A protein surface that mixes aromatic, aliphatic and charged groups poses a double problem. A partner must cover the nonpolar parts closely, yet compensate every polar group that it strips of water. Here the surface belonged to a prophage protein from Lactococcus, possibly a single domain of it, and the partner was a helical minibinder of 78 residues. Nothing was measured in a laboratory: all structures and outcomes were computed.

Target sequence: MSFDSYASWLDQLKTIGLSDIIFRVESEIKEDALYIEINDTQRIRSDNDYMIIGYTYQVRLYVTKSNSPFIEKVSEMLTEGLAEGKWDEKNQMYVYSGMISIAGKYET

Starting binder: SDKMAEKVIKELKKGLKELEDLAKNGKGAKAIDDAFNTINALQVLYDDIYDAILSKEDEAYDLLQKAYKALNKVVKKN

Every substitution was made in the binder, and each step was compared with the baseline, the best design up to that point.

## Step 1: Positions 37, 44 and 76

Against the starting baseline, Asn37Ala, Val44Ile and Lys76Glu likely tied on predicted binding. They removed an amide and enlarged a branched side chain in helix 2, and reversed a charge in helix 3. Neither design could be placed reliably on the target, so the tie said little about these positions. The baseline stood.

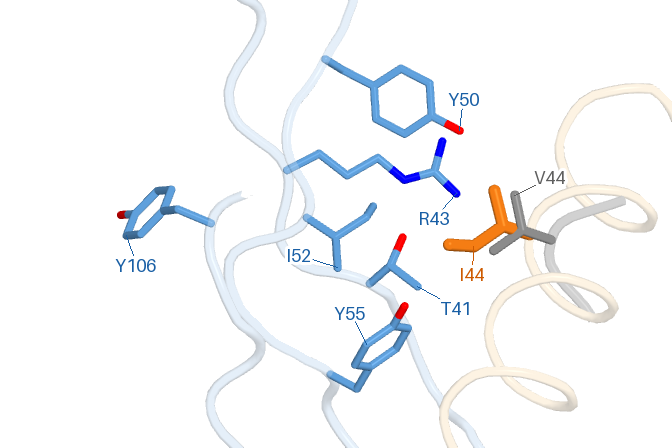
Val44Ile near target Thr41, Arg43 and Ile52, with the old side chain gray, the new one orange and target residues blue. The close-ups each come from a single predicted structure, whose polar contacts are dashed; the description keeps to bonds found in a majority of the models.

## Step 2: Positions 29, 32 and 36

Ala29Ile, Ile32Val and Phe36Tyr, all in helix 2, were predicted to bind more weakly than the baseline. The binder's placement remained uncertain, leaving no contacts to explain the loss, and the set was dropped.

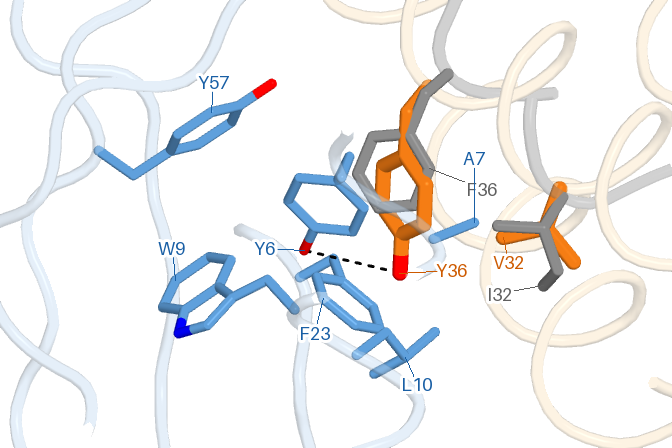
Phe36Tyr and Ile32Val with target Tyr6, Ala7, Leu10 and Phe23.

## Step 3: Positions 69 and 75

The variant with Lys69Arg and Val75Ala behaved in the model as an improved binder and became the baseline. A well-defined complex now appeared. In helix 3, Arg69 lay against target Val25, while Ala75 met target Leu10 and formed a backbone hydrogen bond to target Lys14. The smaller alanine may have let the helix settle closer, though the two substitutions were not tested apart.

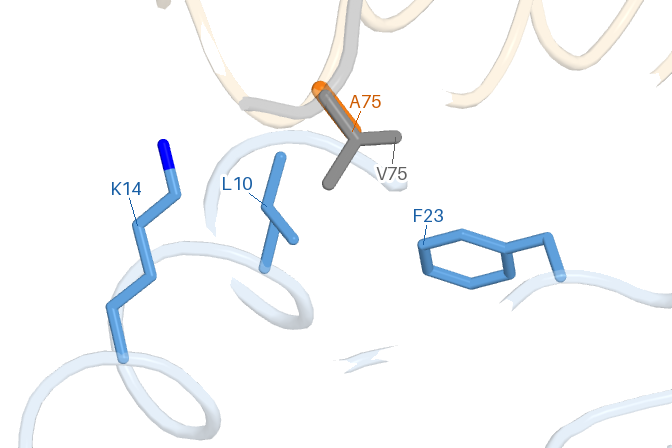
Val75Ala beside target Leu10, Lys14 and Phe23.

## Step 4: Positions 36 and 75

Phe36Ser with Ala75Met probably brought a loss in predicted affinity, and both were discarded. The Phe36 ring had rested against target Tyr6, Trp9 and Phe23; serine kept only Tyr6 and added a hydrogen bond to target Tyr57. Met75 reached more widely than alanine, to target Tyr6, Leu10, Ile21 and Phe23. Elsewhere, new nonpolar contacts formed, but binder Asn40 and Tyr61 lost hydrogen bonds. The added reach apparently did not repay the missing ring and the rearrangement.

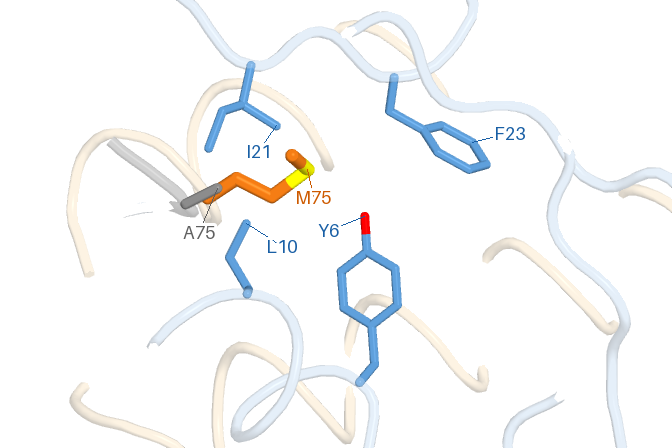
Ala75Met among target Tyr6, Leu10, Ile21 and Phe23.

## Step 5: Position 72

For Asn72Phe, the predicted binding outlook was strongly negative. Asn72, in helix 3, had touched target Phe23 and hydrogen-bonded to its backbone. An amide suits an exposed strand backbone, whereas a phenyl ring adds bulk and offers no such bond. With this single substitution the model no longer found a dependable complex, so asparagine stayed.

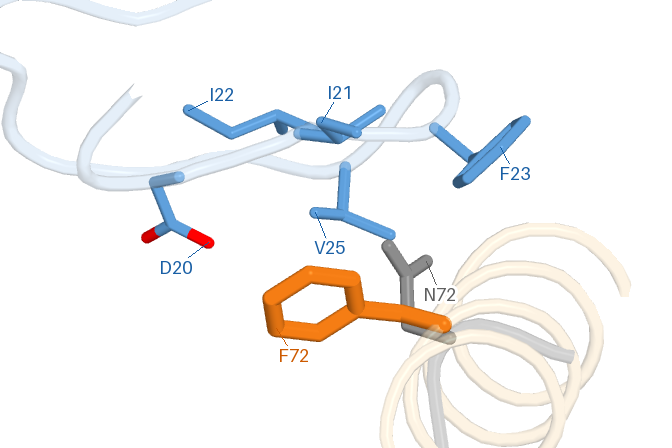
Asn72Phe beside target Ile21, Ile22 and Phe23.

## Step 6: Positions 43, 68 and 72

Against the baseline, Gln43Asn, Tyr68Met and Asn72Ala lost heavily on predicted binding and were rejected. Binder Gln43 had hydrogen-bonded to target Arg24 and touched Ile38, and binder Tyr68 had covered target Phe23 and Arg24. The variant had no reliable placement. Since alanine is small, the result fitted a need for the hydrogen bond at 72, beyond mere avoidance of bulk, but the other substitutions could also have been responsible.

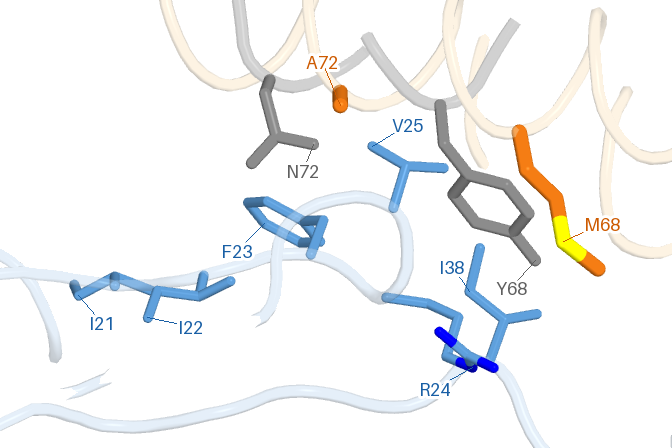
Tyr68Met and Asn72Ala near target Phe23, Arg24 and Ile38.

## Step 7: Positions 32 and 65

Ile32Val and Gln65Met were predicted to bind more strongly than the baseline, and both were kept. Val32 retained target Ala7 and Leu10 but gave up Tyr6. In helix 3, Gln65 had only grazed the target, whereas Met65 settled against target Arg24, whose hydrocarbon stem can suit a flexible nonpolar partner. That contact may have outweighed the hydrogen bonds lost by binder Gln43 and Tyr61. Ile32Val had also been in the weaker set of step 2, so its own contribution remained unclear.

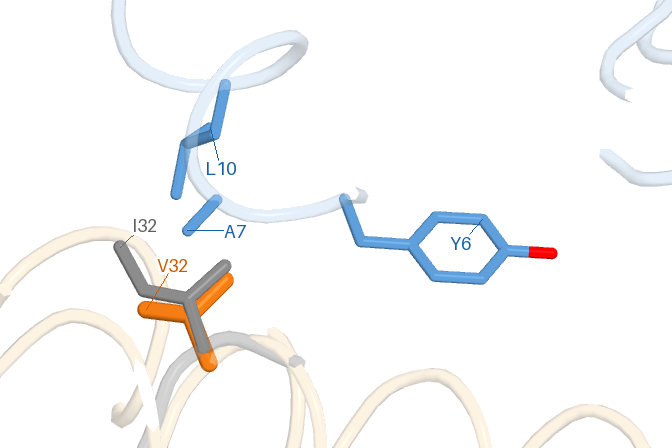
Ile32Val beside target Tyr6, Ala7 and Leu10.

## Step 8: Positions 11, 41 and 53

The variant with Glu11Lys, Ala41Met and Ile53Gly behaved as a better binder in the prediction and replaced the baseline. These positions lay in helix 1, helix 2 and a loop, respectively, and none touched the target consistently before or after. Contacts did not explain the gain; an effect on the binder's own fold or charge was possible.

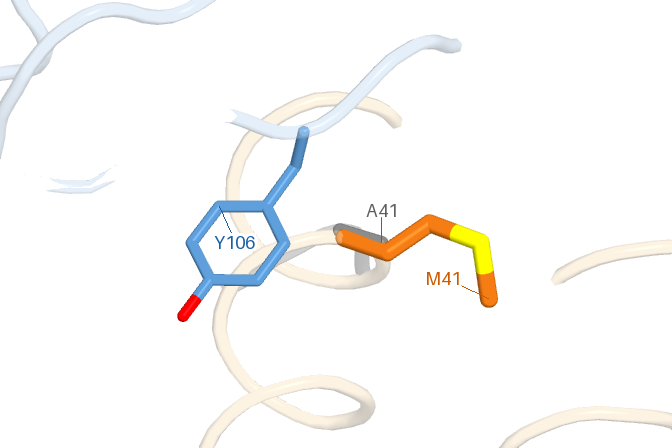
Ala41Met shown with target Tyr106.

## Step 9: Positions 18, 33 and 38

Glu18Lys, Asp33Leu and Thr38Val probably gave a gain in predicted affinity, and all were carried forward. Positions 18 and 38 made no lasting target contact. Asp33 had hydrogen-bonded to the backbone of target Tyr6 and Ala7, whereas Leu33 simply leaned on Ala7.

Nearby, binder Phe36 left target Trp9 and gained Ala7, Leu10 and Tyr57, while binder Val32 lost Leu10 and Asn40 lost its hydrogen bond to Tyr6. Giving up the polar tether may have let the ring sit better in this hydrophobic patch.

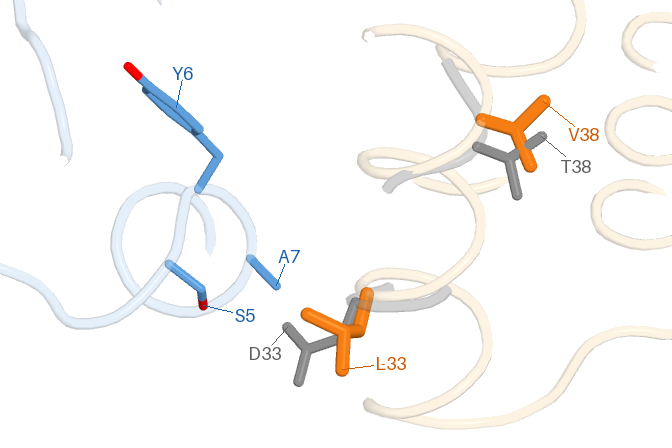
Asp33Leu and Thr38Val shown with target Ser5, Tyr6 and Ala7.

## Step 10: Positions 48 and 65

The predicted outlook for Asp48Gln with Met65Leu was negative, and the baseline was retained. Asp48, in helix 2, had formed a salt bridge with target Arg43, but neutral glutamine found no stable partner. Branched Leu65 only brushed target Arg24 and Val25, and binder Met41 lost a contact that it had by then acquired with target Thr108. Any of these losses could have mattered, and new contacts from binder Tyr68 and Ala75 did not appear to offset them.

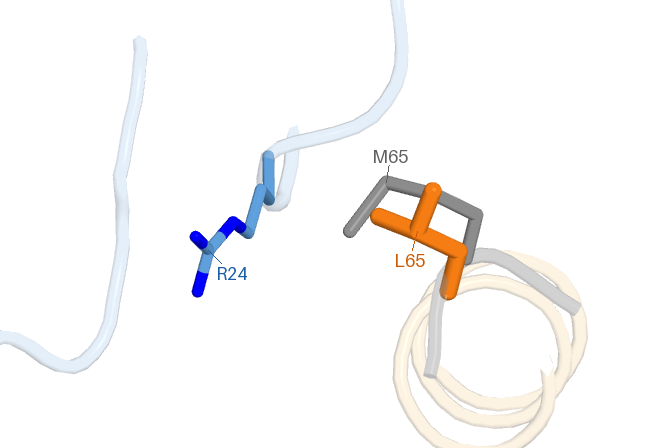
Met65Leu beside target Arg24.

## Step 11: Positions 43, 68 and 71

Against the baseline, Gln43Lys, Tyr68Arg and Leu71Phe lost by a wide margin on predicted binding and were set aside. Binder Gln43 had touched target Ile38, Leu71 had touched Phe23, and Tyr68 had spanned both along with Arg24. The variant could not be positioned with confidence. Two positive charges near target Arg24, or extra bulk against Phe23, were plausible causes.

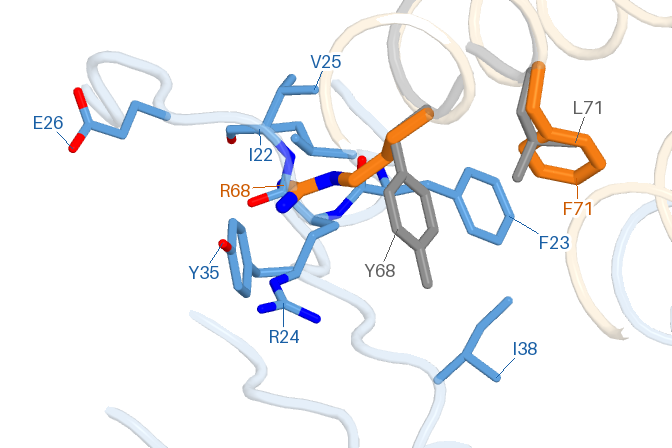
Tyr68Arg and Leu71Phe, laid onto the earlier design's pose, near target Phe23, Arg24 and Ile38.

## Step 12: Positions 18, 33 and 41

Lys18Glu, Leu33Glu and Met41Arg were predicted to be weaker than the baseline and were not kept. Position 18 stayed clear of the target, and Arg41 lost methionine's contact with target Thr108. Glu33 hydrogen-bonded to target Ser5 and to the backbone of Tyr6 and Ala7. Binder Phe36 meanwhile returned to target Trp9, releasing Ala7, Leu10 and Tyr57. This largely reversed step 9, suggesting that an acid at 33 bought hydrogen bonds at the expense of the ring's fit.

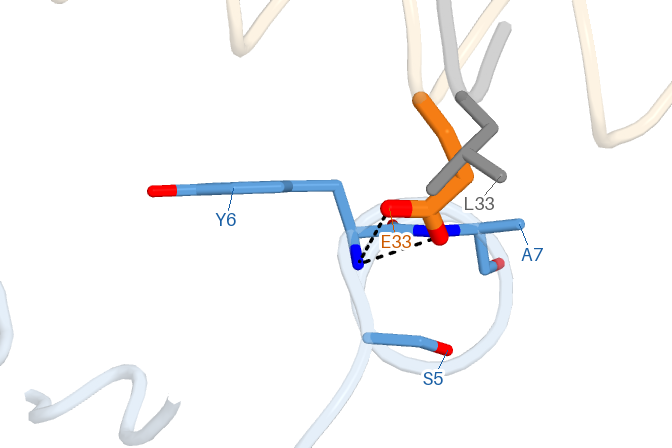
Leu33Glu beside target Ser5, Tyr6 and Ala7.

## Step 13: Positions 36, 48 and 76

The variant with Phe36Val, Asp48Ser and Lys76Met behaved as a severely compromised binder in the model and was discarded. It removed the ring from the hydrophobic patch, along with the charges that had paired binder Asp48 with target Arg43 and binder Lys76 with target Asp20. No well-defined complex remained, and the cost could not be divided among the three.

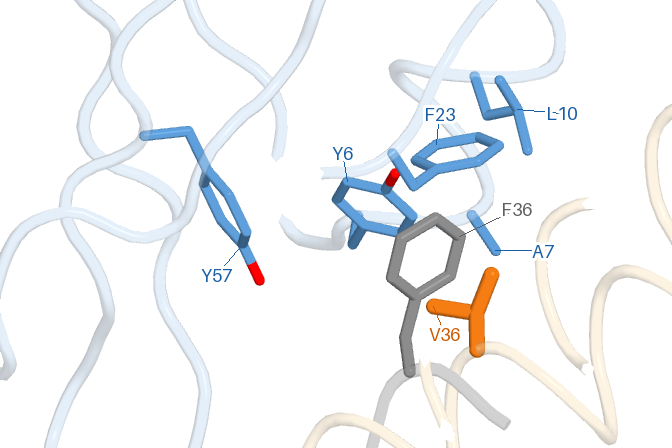
Phe36Val among target Tyr6, Ala7, Leu10, Phe23 and Tyr57.

## Step 14: Positions 69 and 72

Arg69Ser with Asn72Tyr probably caused a large loss in predicted affinity, leaving the baseline unchanged. Arg69 had only skimmed target Val25, while Asn72 still held the backbone of target Phe23. The placement again became unreliable. As in step 5, a ring at 72 was the likelier cause, since tyrosine's distant hydroxyl would be a poor stand-in for the short amide.

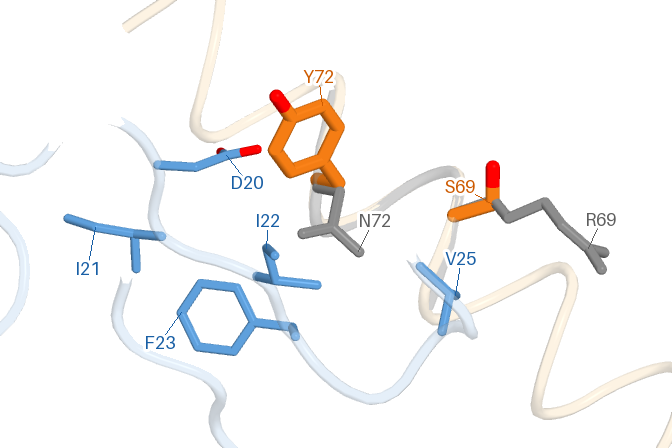
Asn72Tyr and Arg69Ser, laid onto the earlier design's pose, near target Ile22, Phe23 and Val25.

## Step 15: Positions 36 and 61

For Phe36Met with Tyr61Arg, the predicted outlook was sharply negative, and neither was adopted. Met36 kept target Tyr6, Phe23 and Tyr57 but lost Ala7 and Leu10. In helix 3, Tyr61 had made only glancing contact with target Arg24, and Arg61 held none. A flexible chain probably filled the patch less well than a flat ring, although the added positive charge may have contributed.

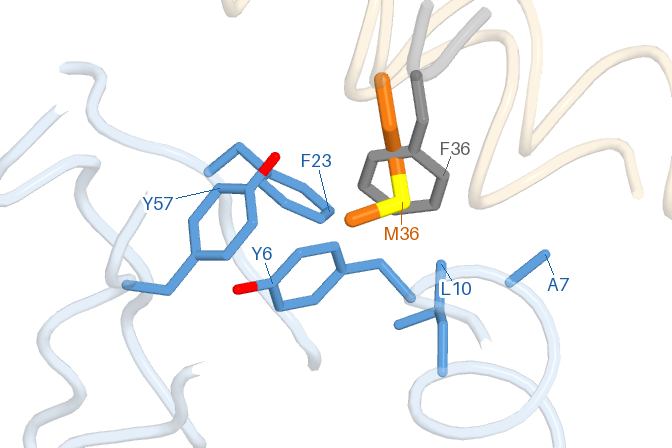
Phe36Met among target Tyr6, Ala7, Leu10, Phe23 and Tyr57.

## Step 16: Position 78

Against the baseline, Asn78Asp likely won on predicted binding and was kept. This terminal residue only grazed target Lys14 in either form. However, binder Lys77 gained a backbone hydrogen bond to Lys14, and binder Ala75 gained contact with target Phe23. The added negative charge may have drawn the chain end toward the lysine without forming a salt bridge.

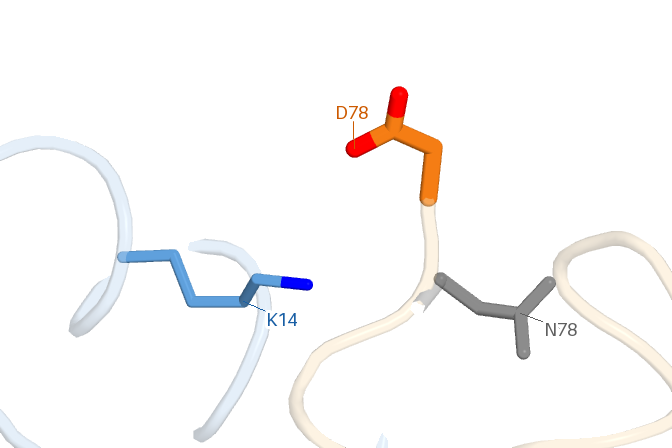
Asn78Asp near target Lys14.

## What the predictions favored

The design from step 16 was the best overall, with a confidently modelled interface and predicted binding far better than that of the start.

Final binder: SDKMAEKVIKKLKKGLKKLEDLAKNGKGAKAVLDAFNVINMLQVLYDDIYDAGLSKEDEAYDLLMKAYRALNKVAKKD

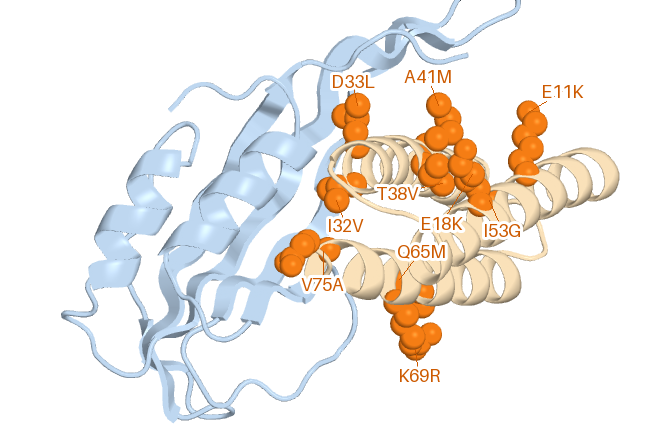
The final complex, with the target pale blue, the binder pale orange and side chains that differ from the start as orange spheres.

Helices 2 and 3 carried the interface. The predictions favored phenylalanine at binder position 36, against target Tyr6, Ala7, Leu10, Phe23 and Tyr57, with nonpolar Val32 and Leu33 beside Ala7. Binder Tyr68, Leu71 and a small Ala75 surrounded target Phe23, and Met65 covered Arg24. Binder Ile39 and Gln43 met target Ile38, while Val44 met Thr41, Arg43 and Ile52.

Among polar groups, the clearest preference was for asparagine at 72, bonded to the backbone of target Phe23. The favored design also paired binder Asp48 with target Arg43 and Tyr50, Lys76 with Asp20, and Asn40 with Tyr57, and placed an acidic terminus near target Lys14.

The predictions argued against a ring at 72 and, less firmly because those substitutions came in groups, against replacing Phe36 or Tyr68, putting an acid at 33, or neutralizing the salt bridges.